Scientist: How does a binder grip a site where exposed hydrophobic side chains sit among acidic ones? It has to cover the greasy surface without stranding charges away from water. That is the problem on this acyl carrier protein from Pseudomonadota.

The target sequence is: MSDTPATPLSRDQIEADLCTILTDMTTDWDLEYDEPINGETRLMADLAFESIDVVQLVVAIEGHFKKRQMHFEHLLMVDGRYVQELQVKQISEFLEKALAA

The starting design, a minibinder of 92 residues, is: NSAEEKEKEENRRFNQVFLKFFKEVAKILEKYIERMEEEGADEKEIRKYKLKLKKVQKMIRIIEEDPARKQDKKLMLGFRAELEEVLRKILQ

Predicted complex (target, then binder):
Amino acid sequence: MSDTPATPLSRDQIEADLCTILTDMTTDWDLEYDEPINGETRLMADLAFESIDVVQLVVAIEGHFKKRQMHFEHLLMVDGRYVQELQVKQISEFLEKALAA
Amino acid sequence: NSAEEKEKEENRRFNQVFLKFFKEVAKILEKYIERMEEEGADEKEIRKYKLKLKKVQKMIRIIEEDPARKQDKKLMLGFRAELEEVLRKILQ
């Protein structure tokens, strides 16, 4: 399988892909949030993410970018505790590093 | 190596427990949604339960596609507790 990219994905492209993934995930969630998803969007406060949604987002990211074992605990945990909020731009920053490795 | 194989076996056991639970939850949710539709329950309430069913069904597919996938155990246990509370309410 010859799918090695010649150039690493830019943070902007990764973020655009994330926004598409999140839009697809939340299409039928009946949210009061009615703005396009972008880098400033907050998963919990704006999209009403629950714990299972984080699990399913990780799976969607792994499938879309075709990479496993990206050590999402480095994104999701600070000082041994799960973060209370995540913005899309934080995830795209994490993924830029994880996909370049 | 034997540590990696032990981890995969632990993941399979964890996922199998949850797969069985999720399949039972899906059956209960399907029947409850059907009854709500027959009784003309509030449309918002029906959509809420349909969304929960869809999320449960997605976890079933995720587990069946990769039974040894490492799950975030704390998040999965939180989801189970949430679903148990939902079941308690609809089975009263």
């Amino acid at each position: 399988m010859s799918d090695t990219p010649a150039t690493p994905l830019s943070r902007d492209q990764i973020e655009a892909d994330l926004c598409t993934i999140l839009t697809d995930m939340t299409t039928d969630w009946d949210l009061e949030y009615d703005e396009p998803i972008n880098g400033e969007t907050r998963l919990m406060a704006d999209l009403a993410f629950e714990s299972i949604d984080v699990v399913q987002l990780v799976v969607a990211i792994e499938g879309h970018f075709k990479k496993r074992q990206m050590h999402f605990e480095h994104l999701l945990m600070v000082d041994g505790r799960y973060v209370q909020e995540l913005q899309v731009k934080q995830i795209s920053e994490f993924l830029e590093k994880a996909l370049a490795a | 190596n034997s540590a990696e194989e032990k981890e995969k076996e632990e993941n399979r056991r964890f996922n199998q427990v949850f797969l069985k639970f999720f399949k039972e939850v899906a059956k209960i949710l399907e029947k409850y949604i059907e009854r709500m539709e027959e009784e003309g329950a509030d449309e918002k309430e029906i959509r809420k339960y349909k969304l929960k069913l869809k999320k449960v069904q997605k976890m079933i597919r995720i587990i069946e596609e990769d039974p040894a996938r490492k799950q975030d155990k704390k998040l999965m246990l939180g989801f189970r507790a949430e679903l148990e509370e939902v079941l308690r309410k609809i089975l009263q």

Colleague: Every structure and outcome here is a computed prediction, and none comes from an experiment. The binder faces the target with helix 2, helix 3 and the loop between them. They cover the target's helical residues I52, V55 and V59, with its acidic E50, D53 and E62 nearby.

Scientist: What does R69D, in the binder's loop, do?

Colleague: Computed binding goes down sharply. R69 lies against the target's V59 and forms a salt bridge with E62, though it is also near the positive R68. The mutant cannot be placed reliably on the target, so its contacts are unknown. A short, negative side chain facing E62 is a plausible cause. The start remains the working design.

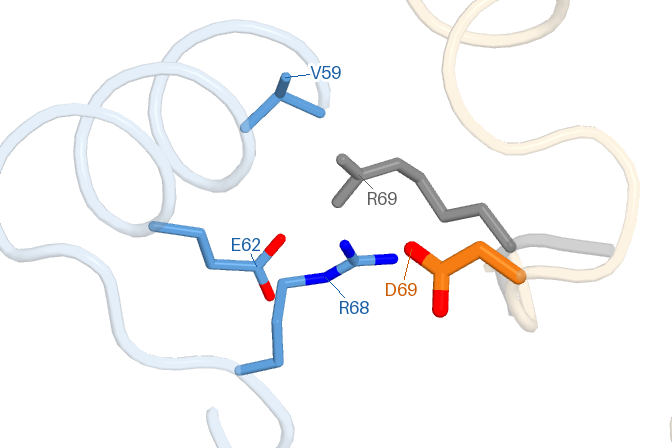
R69D is laid onto the earlier design's pose, with the old side chain gray, the new one orange and the target's V59, E62 and R68 blue. Here and below, any dashes link polar atoms that lie close in one sampled model; the discussion ignores those that don't recur across predictions.

Scientist: And G78K, in helix 3?

Colleague: This mutant is predicted to bind better. Glycine only grazes the target's S51, whereas lysine rests against it, and the binder's E82 gains a hydrogen bond to the same serine. The side chain probably fills empty space, and replacing glycine may also steady the helix. G78K enters the working design.

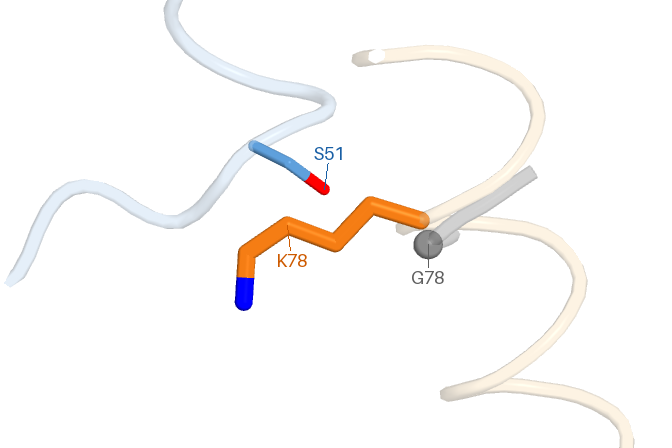
G78K is shown beside the target's S51.

Scientist: What about Q71F in the loop?

Colleague: It is expected to help. Glutamine hardly reaches the target's V55, but phenylalanine settles onto it. A nonpolar ring is likely a better cover for valine than a polar amide is. The working design now carries Q71F/G78K.

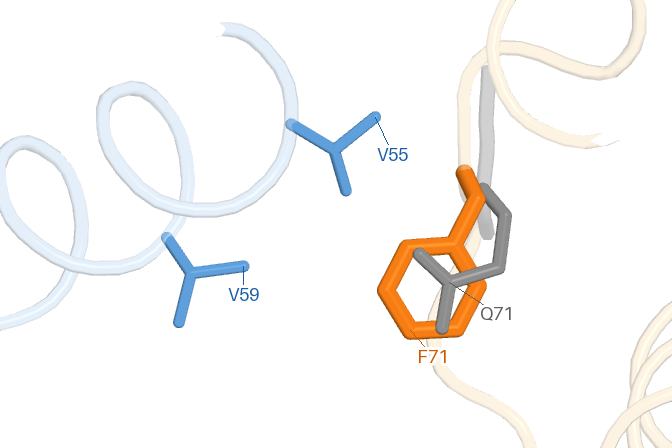
Q71F appears with the target's V55 and V59.

Scientist: How does L75K in helix 3 fare?

Colleague: Computed binding stays about level. Like leucine, lysine touches the target's S51, V54, V55 and Y82, presumably through its hydrocarbon stem, but the backbone hydrogen bond to Y82 disappears. Elsewhere, the changes include a salt bridge gained between the binder's K55 and the target's E50, while the binder's K78 and E82 let go of S51. Gains and losses may offset each other. L75 stays.

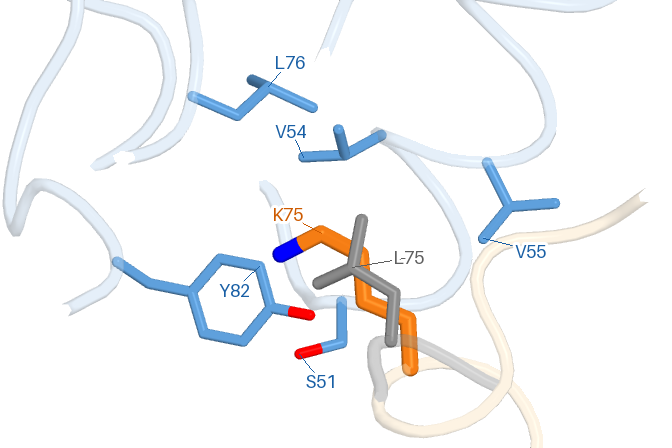
L75K is drawn among the target's S51, V54, V55, L76 and Y82.

Scientist: What happens with K52H, in helix 2?

Colleague: The mutant is predicted to bind about as well. Lysine forms a salt bridge with the target's E50, and histidine makes no lasting contact. That ion pair seems to add little, as is common when water competes for both charges. The edit is not kept.

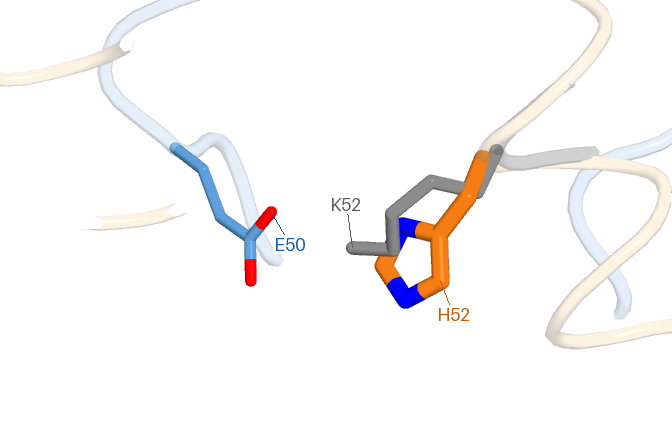
K52H is shown near the target's E50.

Scientist: And K74R, early in helix 3?

Colleague: It is expected to make little difference. Lysine leans on the target's Y82, and arginine reaches M77 as well while keeping the charge. The wider contact brings no evident benefit, so K74 remains.

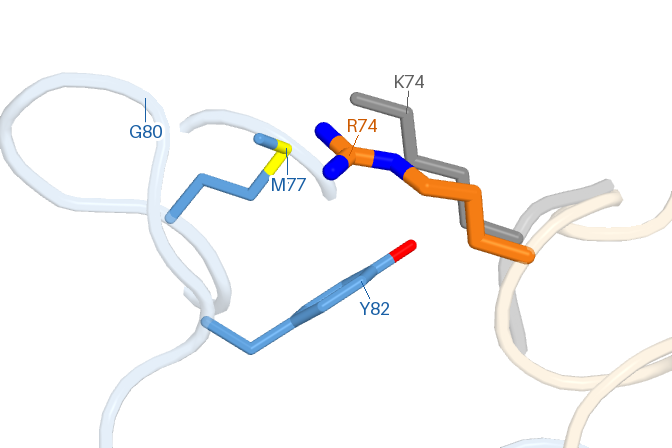
K74R appears alongside the target's M77, G80 and Y82.

Scientist: What does F79M do in the same helix?

Colleague: Computed binding goes up. Phenylalanine sits against the target's I52, while methionine spans both I52 and V55. The neighbours adjust too: the binder's K78 trades its packing against the target's S51 for a hydrogen bond, and the binder's E82 nestles against S51 and is no longer close to the negative E50. The binder's D72 does lose its packing against the target's Y82. A flexible chain may fit here more easily than a rigid ring, though the benefit could also come from those adjustments. The working design becomes Q71F/G78K/F79M.

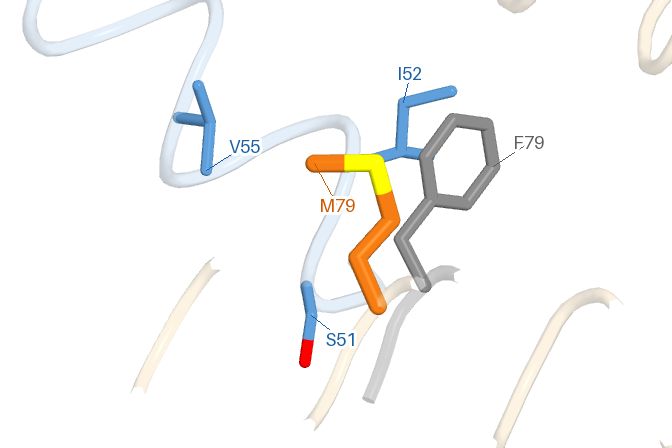
F79M is shown with the target's S51, I52 and V55.

Scientist: How about M76L, a turn away?

Colleague: Predicted binding barely moves. Either side chain lies against the target's V55, suggesting that both supply the nonpolar surface that suits this spot. The binder's E82 loses its packing against the target's S51 without a clear cost. M76 is retained.

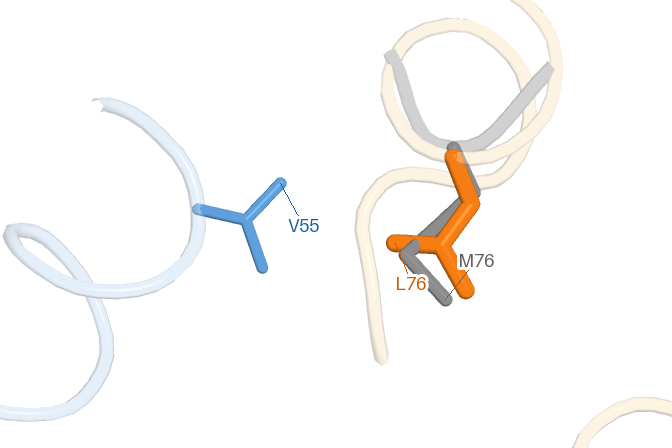
M76L is drawn next to the target's V55.

Scientist: And M79V?

Colleague: Computed binding is much the same. Methionine covers the target's I52 and V55, whereas valine covers S51 and I52, and the binder's K78 again leans on S51. Since valine does as well without V55, reaching that residue cannot be the whole explanation for F79M. Relief from the bulky ring would fit both results. The working design keeps M79.

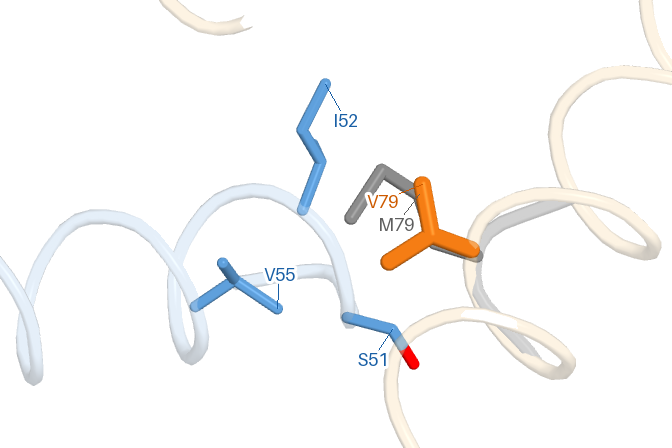
M79V appears with the target's S51, I52 and V55.

Scientist: Back in the loop, what does R69Y do?

Colleague: It is predicted neither to strengthen nor to weaken binding. Tyrosine keeps the contact with the target's V59, replaces the salt bridge to E62 with a hydrogen bond, and lies against R68, where arginine brings a like charge. A positive charge is apparently optional if the side chain can still cover V59 and partner E62. R69 stays.

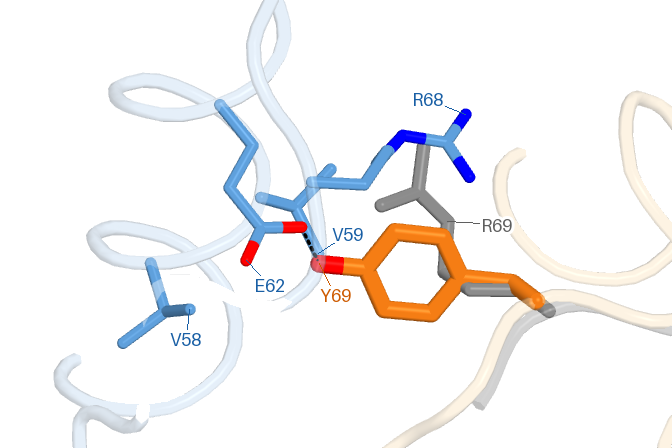
R69Y is shown among the target's V58, V59, E62 and R68.

Scientist: What about E85A, further along helix 3?

Colleague: No real change in binding is predicted. Neither glutamate nor alanine has a persistent contact with the target, which fits a position outside the interface. The edit is left out.

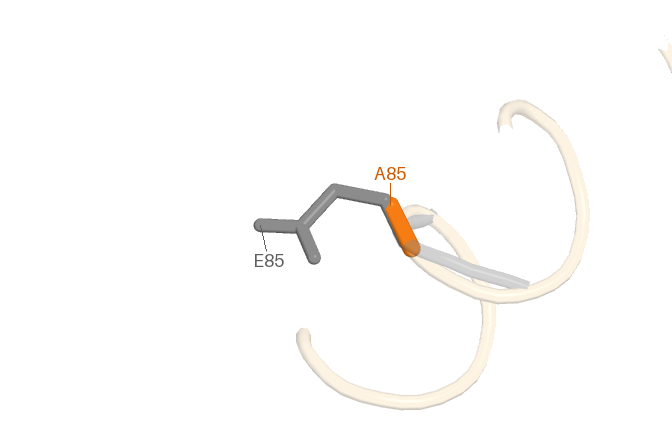
E85A is shown with no target residue near enough to draw.

Scientist: How does K58L in helix 2 do?

Colleague: Computed binding holds steady. Both lysine and leucine rest on the target's Q56, so the contact probably depends on the carbon chain more than on the charge. K58 remains.

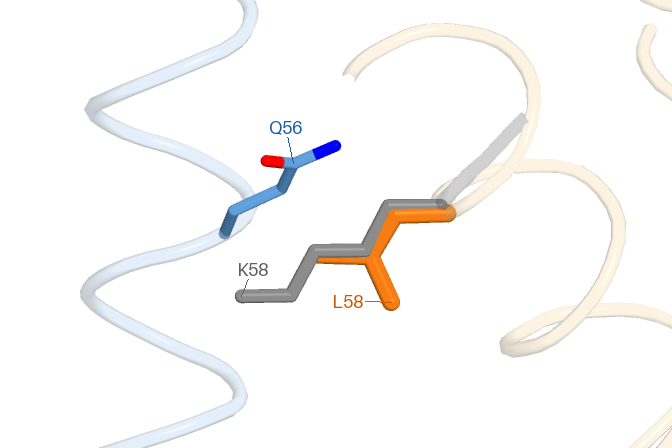
K58L appears beside the target's Q56.

Scientist: And R69K in the loop?

Colleague: This mutant is expected to bind about equally well. Lysine preserves the packing against the target's V59 and the salt bridge to E62, and it no longer has R68 close by. Easing that possible repulsion gives no clear gain, so R69 is kept. Arginine, tyrosine and lysine all offer reach and a hydrogen bond donor for E62, which aspartate lacks.

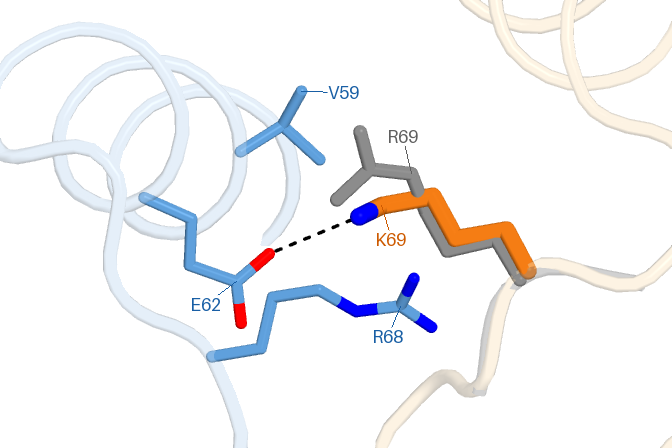
R69K is drawn with the target's V59, E62 and R68.

Scientist: What comes of reversing a charge in helix 3 with E82R?

Colleague: Computed binding is roughly unchanged. Glutamate sits against the target's S51 and hydrogen bonds to its side chain and backbone. Arginine instead forms a salt bridge with the target's E50, and the binder's K78 loses its hydrogen bond to S51. One polar arrangement seems to substitute for the other. E82 stays.

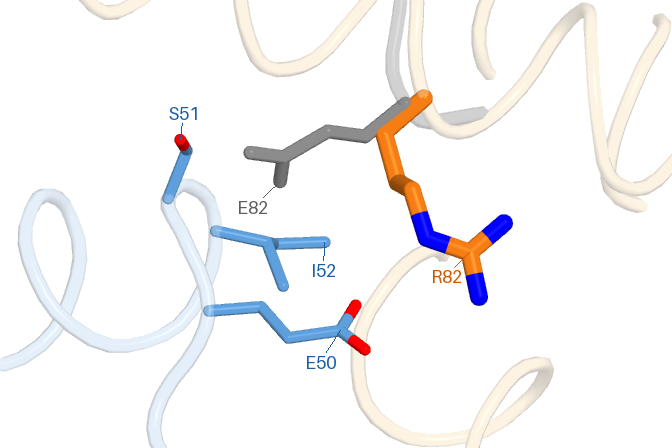
E82R is shown near the target's E50, S51 and I52.

Scientist: What about L75Y in that helix?

Colleague: It is expected neither to help nor to hurt. Tyrosine keeps leucine's packing against the target's S51, V54, V55 and Y82 and adds L76. However, the backbone hydrogen bond to Y82 goes, and the binder's M79 comes off the target's V55. The ring appears to fit at some expense to existing contacts, and it is not carried forward.

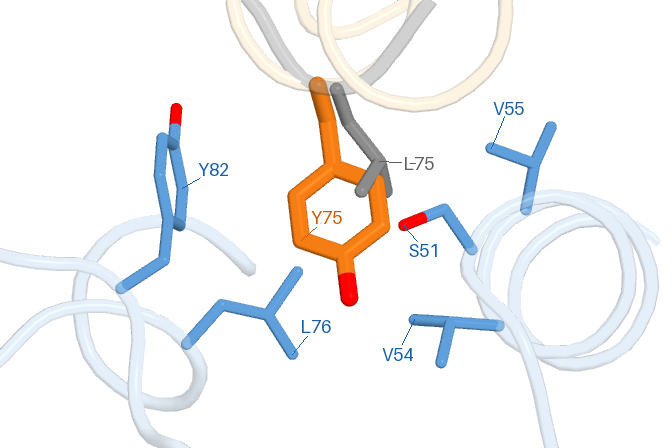
L75Y appears among the target's S51, V54, V55, L76 and Y82.

Scientist: And K55Y, in helix 2?

Colleague: That edit is predicted to weaken binding. Lysine runs along the target's W29, I52 and D53, with a salt bridge to D53 and a backbone hydrogen bond to Q56. Tyrosine still touches W29, I52 and Q56 and adds hydrogen bonds to W29 and the backbone of M25, but it loses D53. Elsewhere, the binder's L51 gains contact with the target's D28, while the binder's M79 leaves V55 and its E82 comes near the target's negative E50. The new bonds probably cannot repay the lost ion pair and the disturbance to helix 3. K55 is retained.

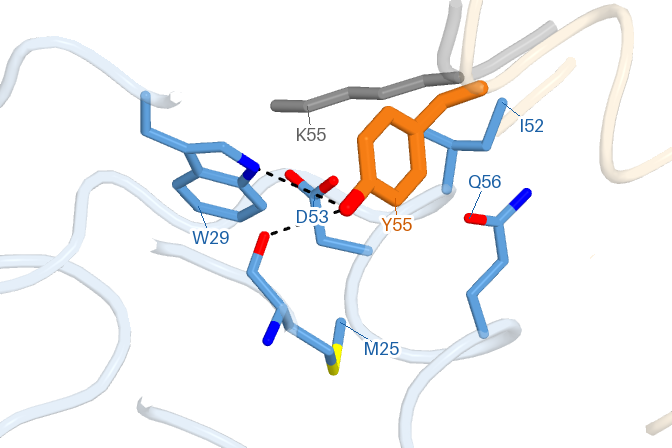
K55Y is shown with the target's M25, W29, I52, D53 and Q56.

Scientist: Which design is best overall?

Colleague: The one carrying Q71F/G78K/F79M, which is predicted to bind far better than the start and has a confidently modelled interface.

Its sequence is: NSAEEKEKEENRRFNQVFLKFFKEVAKILEKYIERMEEEGADEKEIRKYKLKLKKVQKMIRIIEEDPARKFDKKLMLKMRAELEEVLRKILQ

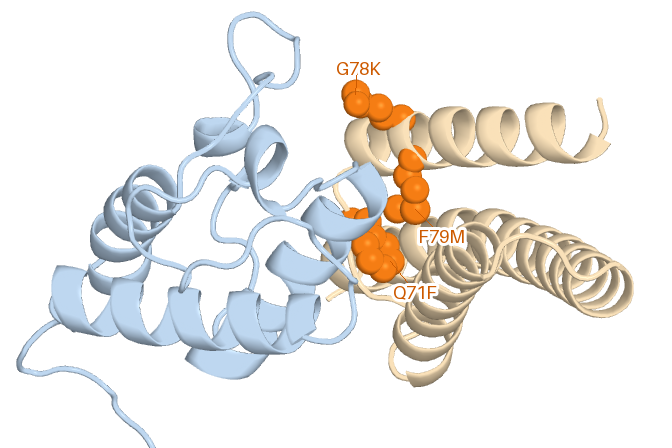
The whole final complex has the target in pale blue and the binder in pale orange, with side chains that differ from the start as orange spheres.

Scientist: So what does this target want from a binder?

Colleague: The predictions favor nonpolar cover over the target's I52, V55 and V59. On the binder, that means phenylalanine at 71 and methionine or valine at 79, alongside L75, M76 and the untested M59 and I62. Beside the target's S51, they prefer lysine to glycine at binder position 78.

Around that patch, they favor long side chains that both pack and partner an acid: lysine at 55 for the target's D53, and arginine, lysine or tyrosine at 69 for its E62. Binder positions 52, 58, 74, 75, 76, 82 and 85 accept the replacements tried without clear gain. The predictions argue against phenylalanine at 79, tyrosine at 55 and, most strongly, aspartate at 69.